Designing a minibinder against a DUF4375 domain-containing protein

The target is a DUF4375 domain-containing protein from Actinomycetes.

Target sequence: MEHTTRRITLTAVDVRRSATDGDLWEVMEPMHFTGNFYADGALYERSLAEFTVFQRMLFAMNWMESEVCNGGFDQFLGNSTGMVWADAYAGFTAIGDRDTVDILDAVGTWYGGEPAKDRKARRQRLQQLRETDAHGLLEELDSRFYSDELLADREEKQRAWVKNNAGQFTFDGEIPSYG

Starting binder sequence: MKDEEKKIELVEEEAEELIKDFMEELEKKFDYRDVRIFRQFLLMQFMIFPDHLAELADDGTPEEYEEVLEDLADNLRSMFPKLEKKKKKKKKKK

Structure prediction before any mutation:
Amino acid sequence: MEHTTRRITLTAVDVRRSATDGDLWEVMEPMHFTGNFYADGALYERSLAEFTVFQRMLFAMNWMESEVCNGGFDQFLGNSTGMVWADAYAGFTAIGDRDTVDILDAVGTWYGGEPAKDRKARRQRLQQLRETDAHGLLEELDSRFYSDELLADREEKQRAWVKNNAGQFTFDGEIPSYG
Amino acid sequence: MKDEEKKIELVEEEAEELIKDFMEELEKKFDYRDVRIFRQFLLMQFMIFPDHLAELADDGTPEEYEEVLEDLADNLRSMFPKLEKKKKKKKKKK
Repeated sequence: MEHTTRRITLTAVDVRRSATDGDLWEVMEPMHFTGNFYADGALYERSLAEFTVFQRMLFAMNWMESEVCNGGFDQFLGNSTGMVWADAYAGFTAIGDRDTVDILDAVGTWYGGEPAKDRKARRQRLQQLRETDAHGLLEELDSRFYSDELLADREEKQRAWVKNNAGQFTFDGEIPSYG
Repeated sequence: MKDEEKKIELVEEEAEELIKDFMEELEKKFDYRDVRIFRQFLLMQFMIFPDHLAELADDGTPEEYEEVLEDLADNLRSMFPKLEKKKKKKKKKK
């Protein structure tokens, strides 16, 4: 398959515009085409090494939201995306989203601590928990996480945080372009 | 050119044509911007996917292989929900 790249340039002005009136995907795109959570934590760290902590947190919050909204915390924790837990937790803390952090604290307690970076370990733990019947609580936490009220509040906080820290979300580089 | 190299080039060409045809059908059904982003993300997965499968080929079970495929499918569905044409369920209960 032919390999090419596409140039992306995001100035602080571009970032503020996206956060105010635009689509935050434009701010996230460089990380979503670079981050790699399919193997181990070392690869995850290396894949994101050129991004700021702010960019990593935004990347992680978006993946957690996408996965939980699609199939709940069971899906998120059981898939490779569970690797982003710590960065997502830090992100929701940084934007001041106490309600989401409280949900994540409850998920962590249900799971038995901070979810492991190793996917096989997470899947084994989930299987144990399913057998001992803790899933009713997780479904309740899912419903809280993606309630219309919390989704709207979270997006507002994320946009304000990105806008107020726009210099942390700039990018001037190339990402893969296929075809 | 060696026969094996020629055969490999032919398989790669056939795969590229299939992907092109699939993407053209998607562009007919969905907003072009969303399909463009999906195309780039899907193709990025093909760059990662062979290495991930190679890791399982030596030690993986059929169940582990299926779990990797489900992971990739979930990631695509979760990131591009518009391509699934999901309908809001709470509107249909009334």

All structures and binding outcomes here are predictions from modeled target-binder complexes, not measurements.

The first mutant carries F41L and Q45D in the binder's helix 2 and E64Q in helix 3. Its predicted affinity is lower than that of the starting design, which remains the parent sequence. The mutations remove an aromatic ring and relocate a negative charge, but neither binder can be placed reliably on the target, so contacts cannot explain the difference.

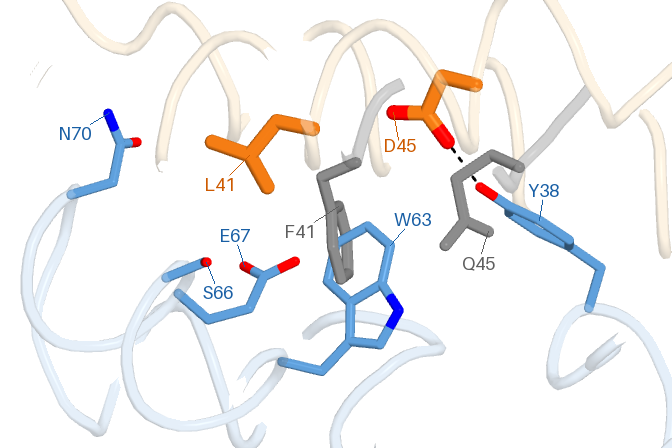
F41L and Q45D near target Tyr38, Trp63, Ser66, Glu67 and Asn70, with the old binder laid onto the new pose, old side chains gray, new ones orange and target residues blue. Dashes in these pictures mark polar contacts in a single prediction; only those that persist from model to model count as bonds in the text.

M47Y in helix 2, with E67D and R77Q in helix 3, makes binding more likely by the model, and this mutant becomes the parent sequence. A defined binding position now emerges. Binder Tyr47 rests against target Tyr178, and Gln77 against target Asn70. Binder Asp67 meets a basic patch, forming a salt bridge with target Arg123 and a backbone hydrogen bond to Arg119. Any of the three could contribute.

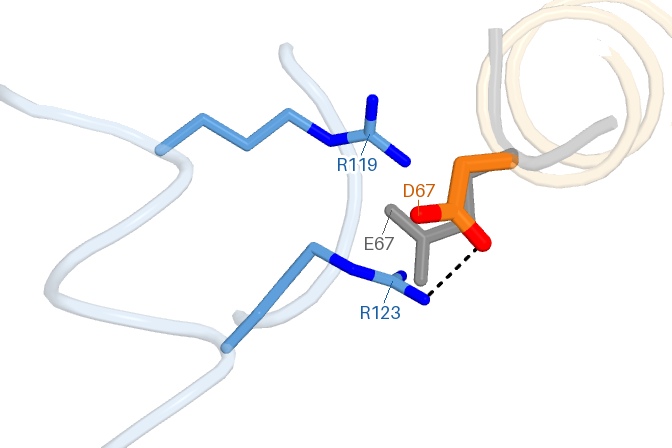
E67D with target Arg119 and Arg123.

With I37T in helix 2 and Q77G in helix 3, predicted affinity is essentially unchanged, and the parent sequence stays. Threonine still leans on target Trp25 as isoleucine did, while glycine gives up nearly all contact with target Asn70. Neither parent side chain seems indispensable here.

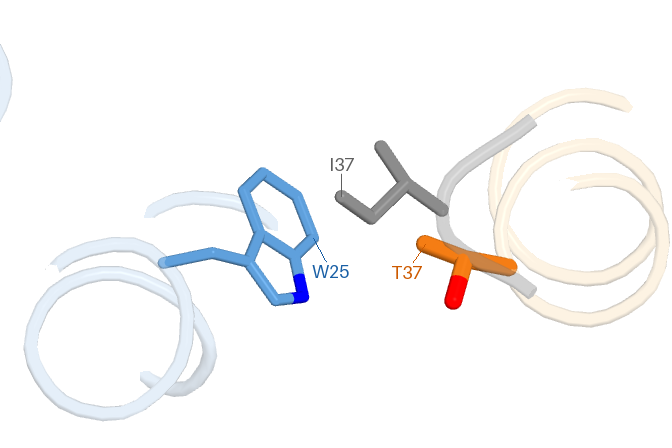
I37T beside target Trp25.

The mutant with R39G in helix 2 and D74P in helix 3 is far less likely to bind, by the model, and is discarded. In the parent sequence, Arg39 hydrogen-bonds to the backbone of target Tyr178, while Asp74 touches target Gln75 and hydrogen-bonds to Asn79. The mutant has no reliable placement. Neither replacement can form side-chain hydrogen bonds, and both may destabilize their helices.

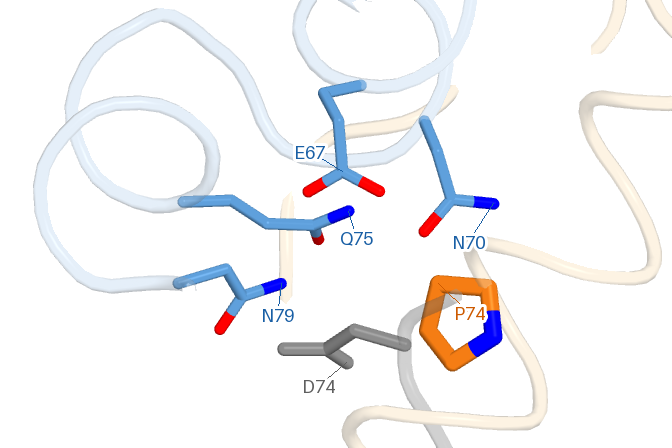
D74P near target Glu67, Asn70, Gln75 and Asn79.

Combining R39K, Y47E and D74N lowers predicted affinity, so the parent sequence holds. The first two mutations alter residues that contact target Tyr178, and the third removes the charge facing target Gln75 and Asn79. The model no longer settles on a complex, leaving the responsible mutation unclear.

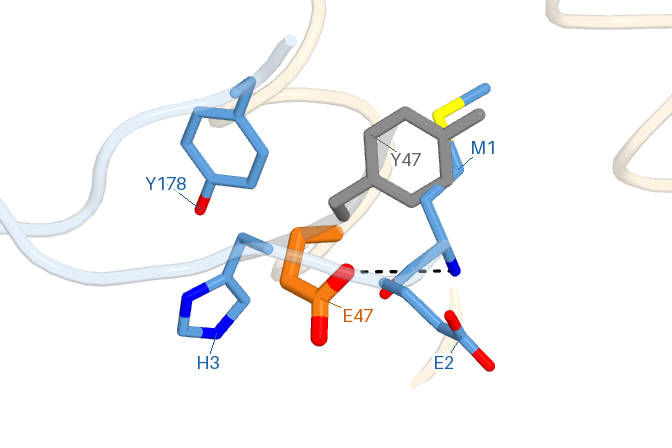
Y47E with target Met1, Glu2, His3 and Tyr178.

R36K and I37T in helix 2, plus M79I in helix 3, give lower predicted affinity and are not kept. The parent sequence pairs Arg36 with target Glu29 and sets Met79 against target His32 and Trp63, whereas the mutant's placement is uncertain. Since I37T was tolerated earlier, suspicion falls on the shorter lysine or on the branched isoleucine, which may fit those rings less readily than flexible methionine.

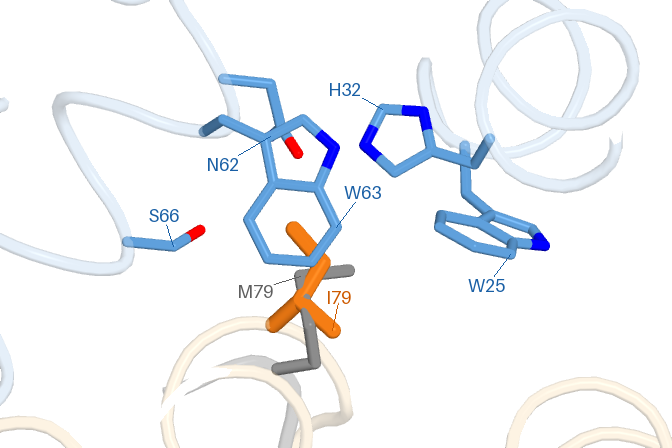
M79I among target Trp25, His32, Asn62, Trp63 and Ser66.

For I48Q in helix 2 and K82M in helix 3, predicted affinity is higher, and both enter the parent sequence. Binder residue 48 exchanges a nonpolar contact with target Pro176 for a hydrogen bond to Tyr178, which binder Met44 now also touches. Residue 82 has no consistent target partner in either form, so the glutamine offers the more visible explanation, although it is not tested alone.

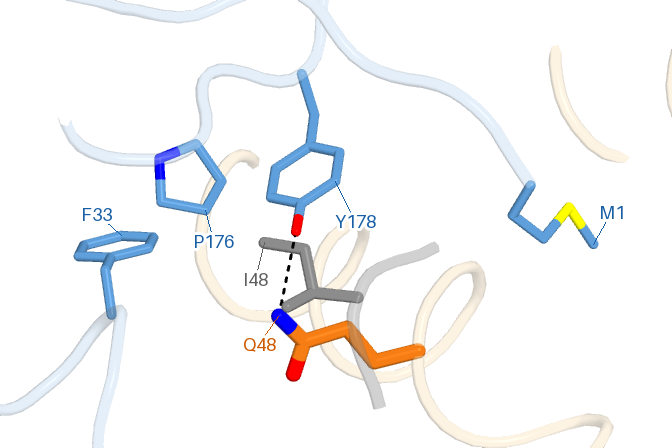
I48Q near target Met1, Phe33, Pro176 and Tyr178.

The next mutant has E4V, M44L and P81V, in helices 1, 2 and 3 respectively. It is more likely to bind, by the model, and becomes the parent sequence. Residue 4 makes no lasting target contact. Leu44 keeps methionine's packing against target Phe33 and Tyr178, and Val81 reaches target Asn70 where proline had no steady partner. Removing proline may also regularize helix 3. The binder shifts, bringing its Phe38 onto target Trp25 and its Gln48 to the backbone of target Gly35, while its Asn75 loses a hydrogen bond to target Glu67.

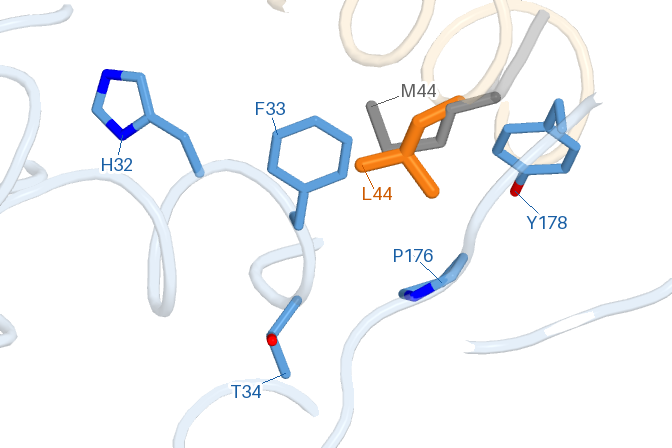
M44L with target His32, Phe33, Thr34, Pro176 and Tyr178.

The single helix 3 mutation S78R gives far lower predicted affinity and is dropped. Binder Ser78 nestles against target Ser66 and Glu67, hydrogen-bonding to the Ser66 backbone and to Glu67 and Gln75. With arginine, no dependable complex forms. A positive charge near Glu67 might look attractive, but this snug polar site probably lacks room for so long a side chain.

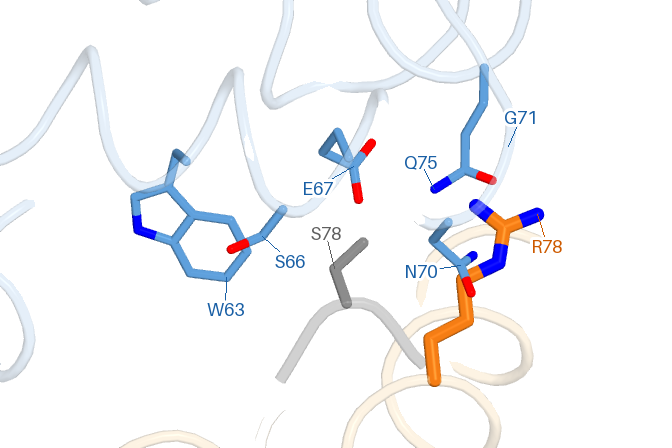
S78R, laid onto the parent's pose, with target Trp63, Ser66, Glu67, Asn70, Gly71 and Gln75.

Y47E in helix 2, with D74T and N75I in helix 3, gives far higher predicted affinity and a new parent sequence. Glu47 still lies against target Tyr178 and adds hydrogen bonds to it and to target His3. Thr74 preserves the contact with target Gln75 and the hydrogen bond to Asn79. Ile75 trades asparagine's hydrogen bond to target Tyr38 for packing across Tyr38, Trp63 and Thr81, a largely aromatic surface that plausibly prefers a hydrophobic partner. Y47E also appeared in an unsuccessful mutant, a reminder that a combined outcome does not judge each mutation.

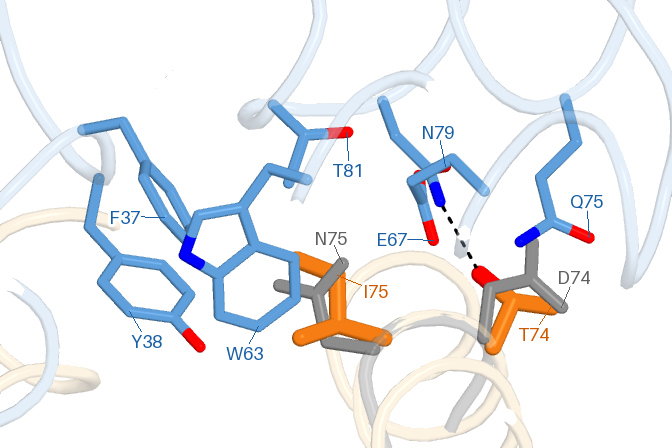
N75I and D74T with target Phe37, Tyr38, Trp63, Glu67, Gln75, Asn79 and Thr81.

A mutant bearing L43F and F49I in helix 2 and K85G in helix 3 is far less likely to bind, by the model, and is set aside. Binder Phe43 retains leucine's partners, target Met1 and Tyr178, and Ile49 meets target Tyr38 more fully than phenylalanine did. However, Gly85 forfeits the salt bridge to target Glu65, and binder Asp51 loses its hold on target Asn36 and Leu43. The missing charge pair and a looser helix are plausible causes, but neither is isolated.

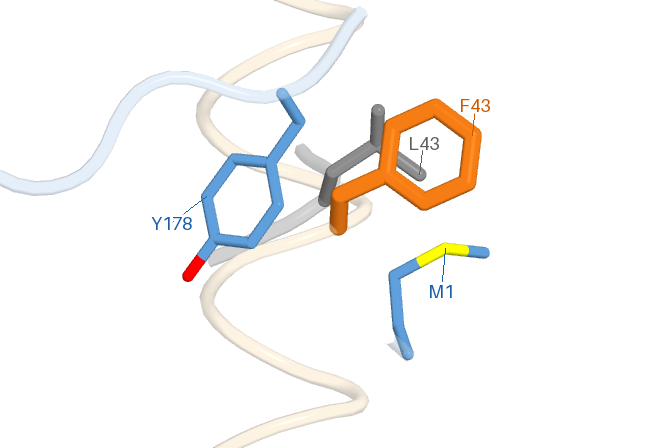
L43F beside target Met1 and Tyr178.

With Q40G in helix 2 and T74N in helix 3, predicted affinity is lower, leaving the parent sequence in place. Binder Gln40 lies along target Phe33 and Tyr178 and hydrogen-bonds to the latter's backbone, whereas glycine only grazes them. Asn74 still touches target Gln75 but lacks threonine's hydrogen bond to Asn79. Either loss could matter.

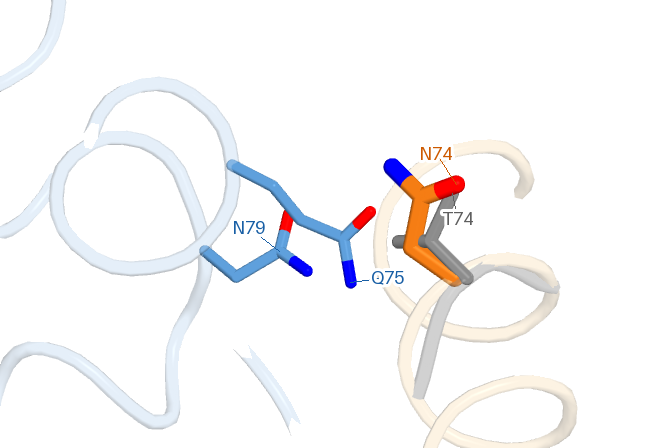
T74N with target Gln75 and Asn79.

Q48S and D51A in helix 2, together with K93R in helix 3, make binding far less likely by the model and are not carried forward. Ser48 hydrogen-bonds to target Asn36 but loses glutamine's bond to the Gly35 backbone and its packing against Tyr38. Ala51 gives up aspartate's hydrogen bond to target Asn36 and its contact with target Leu43. Residue 93 only brushes the target either way, so the shortened helix 2 side chains are the likelier cause.

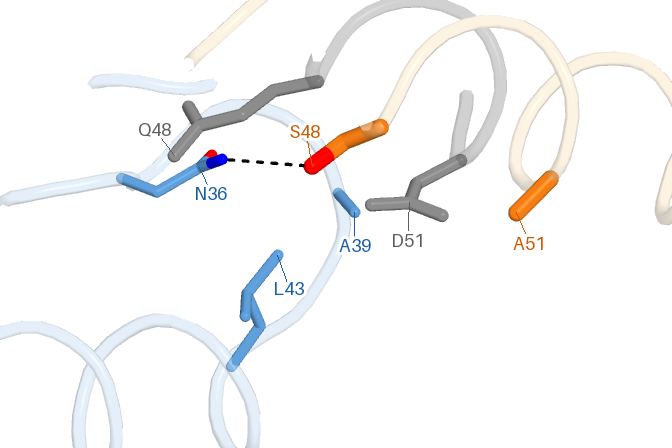
Q48S and D51A near target Asn36, Ala39 and Leu43, with the old binder laid onto the new pose.

Next come F41N and H52E in helix 2 and M82A in helix 3. Predicted affinity is far lower, and the parent sequence stays. Binder Phe41 sits among target Trp25, His32, Phe33 and Trp63, Met82 covers target Trp63 and Ser66, and His52 touches target Tyr38 and hydrogen-bonds to Arg119. The mutant cannot be positioned with confidence. Stripping hydrophobic bulk from the aromatic patch is a likely cost, though H52E may contribute too.

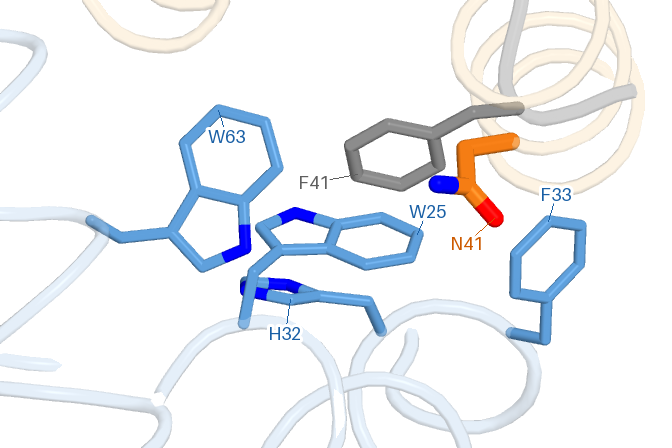
F41N, laid onto the parent's pose, with target Trp25, His32, Phe33 and Trp63.

L44F in helix 2, with E64D and K85E in helix 3, lowers predicted affinity, and the mutant is dropped. Phe44 spreads beyond leucine's contacts onto target His32, Thr34 and Pro176, and Asp64 maintains the salt bridge to target Lys120. But Glu85 cannot pair with target Glu65, and binder Gln48 and His52 lose their hydrogen bonds to target Gly35 and Arg119, respectively. The charge reversal, or displacement by the larger ring, may outweigh the added packing.

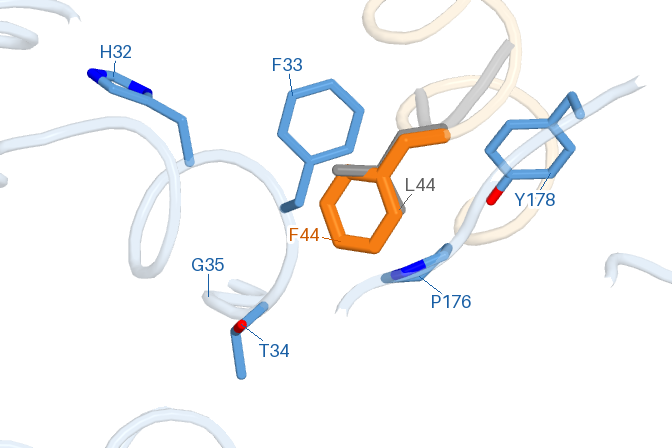
L44F among target His32, Phe33, Thr34, Gly35, Pro176 and Tyr178.

On its own, K86R in helix 3 gives higher predicted affinity and is kept. Arginine preserves lysine's salt bridge with target Asp23 and also rests against target Trp25. Its flat guanidinium group probably suits a site where an acid adjoins an aromatic ring.

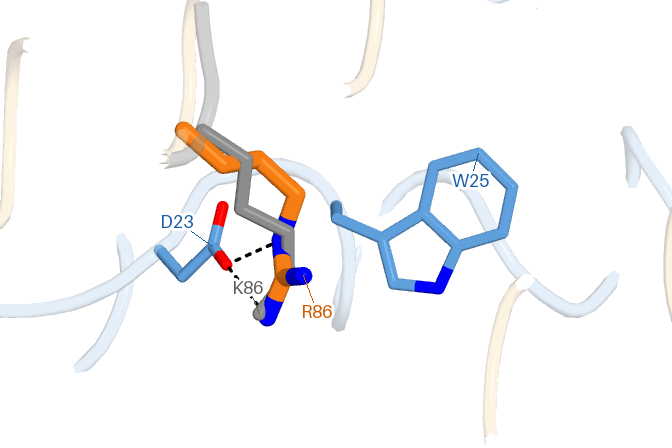
K86R with target Asp23 and Trp25.

This mutant is the best design overall, with far higher predicted affinity than the start and a confidently modeled interface. It carries E4V, M44L, M47E, I48Q, E67D, D74T, N75I, R77Q, P81V, K82M and K86R.

Final binder sequence: MKDVEKKIELVEEEAEELIKDFMEELEKKFDYRDVRIFRQFLLLQFEQFPDHLAELADDGTPEEYEDVLEDLATILQSMFVMLEKRKKKKKKKK

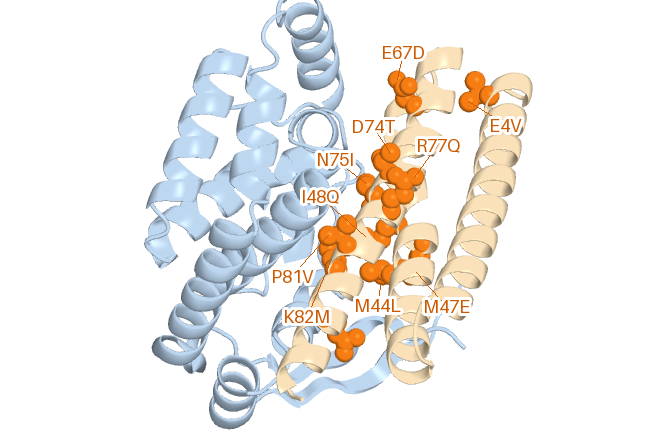
The final complex, with the target pale blue, the binder pale orange and side chains that differ from the start as orange spheres.

The predictions favor a binder whose helices 2 and 3 cover the target's aromatic residues with hydrophobic side chains. Binder Phe41 faces target Trp25, His32, Phe33 and Trp63, Leu44 faces target Phe33 and Tyr178, and Ile75 and Met82 share target Trp63. Around these, the model favors polar groups of suitable reach: Gln40 and Glu47 for target Tyr178, Gln48 and Asp51 for the target's Gly35 and Asn36, His52 for target Arg119, Thr74 for target Asn79, and a small serine at 78 for target Glu67 and Gln75. Complementary charges complete the interface, with acids at binder 64 and 67 for target Lys120 and Arg123, Lys85 for target Glu65, and Arg86 for target Asp23 and Trp25.

The predictions argue against arginine at binder position 78, proline or asparagine at 74, removing the positive charge at 85, and trimming the side chains at 40, 41, 48, 51 or 82. Only the preferences at 78 and 86 rest on single mutations; the others are inferred from combined mutations and modeled contacts.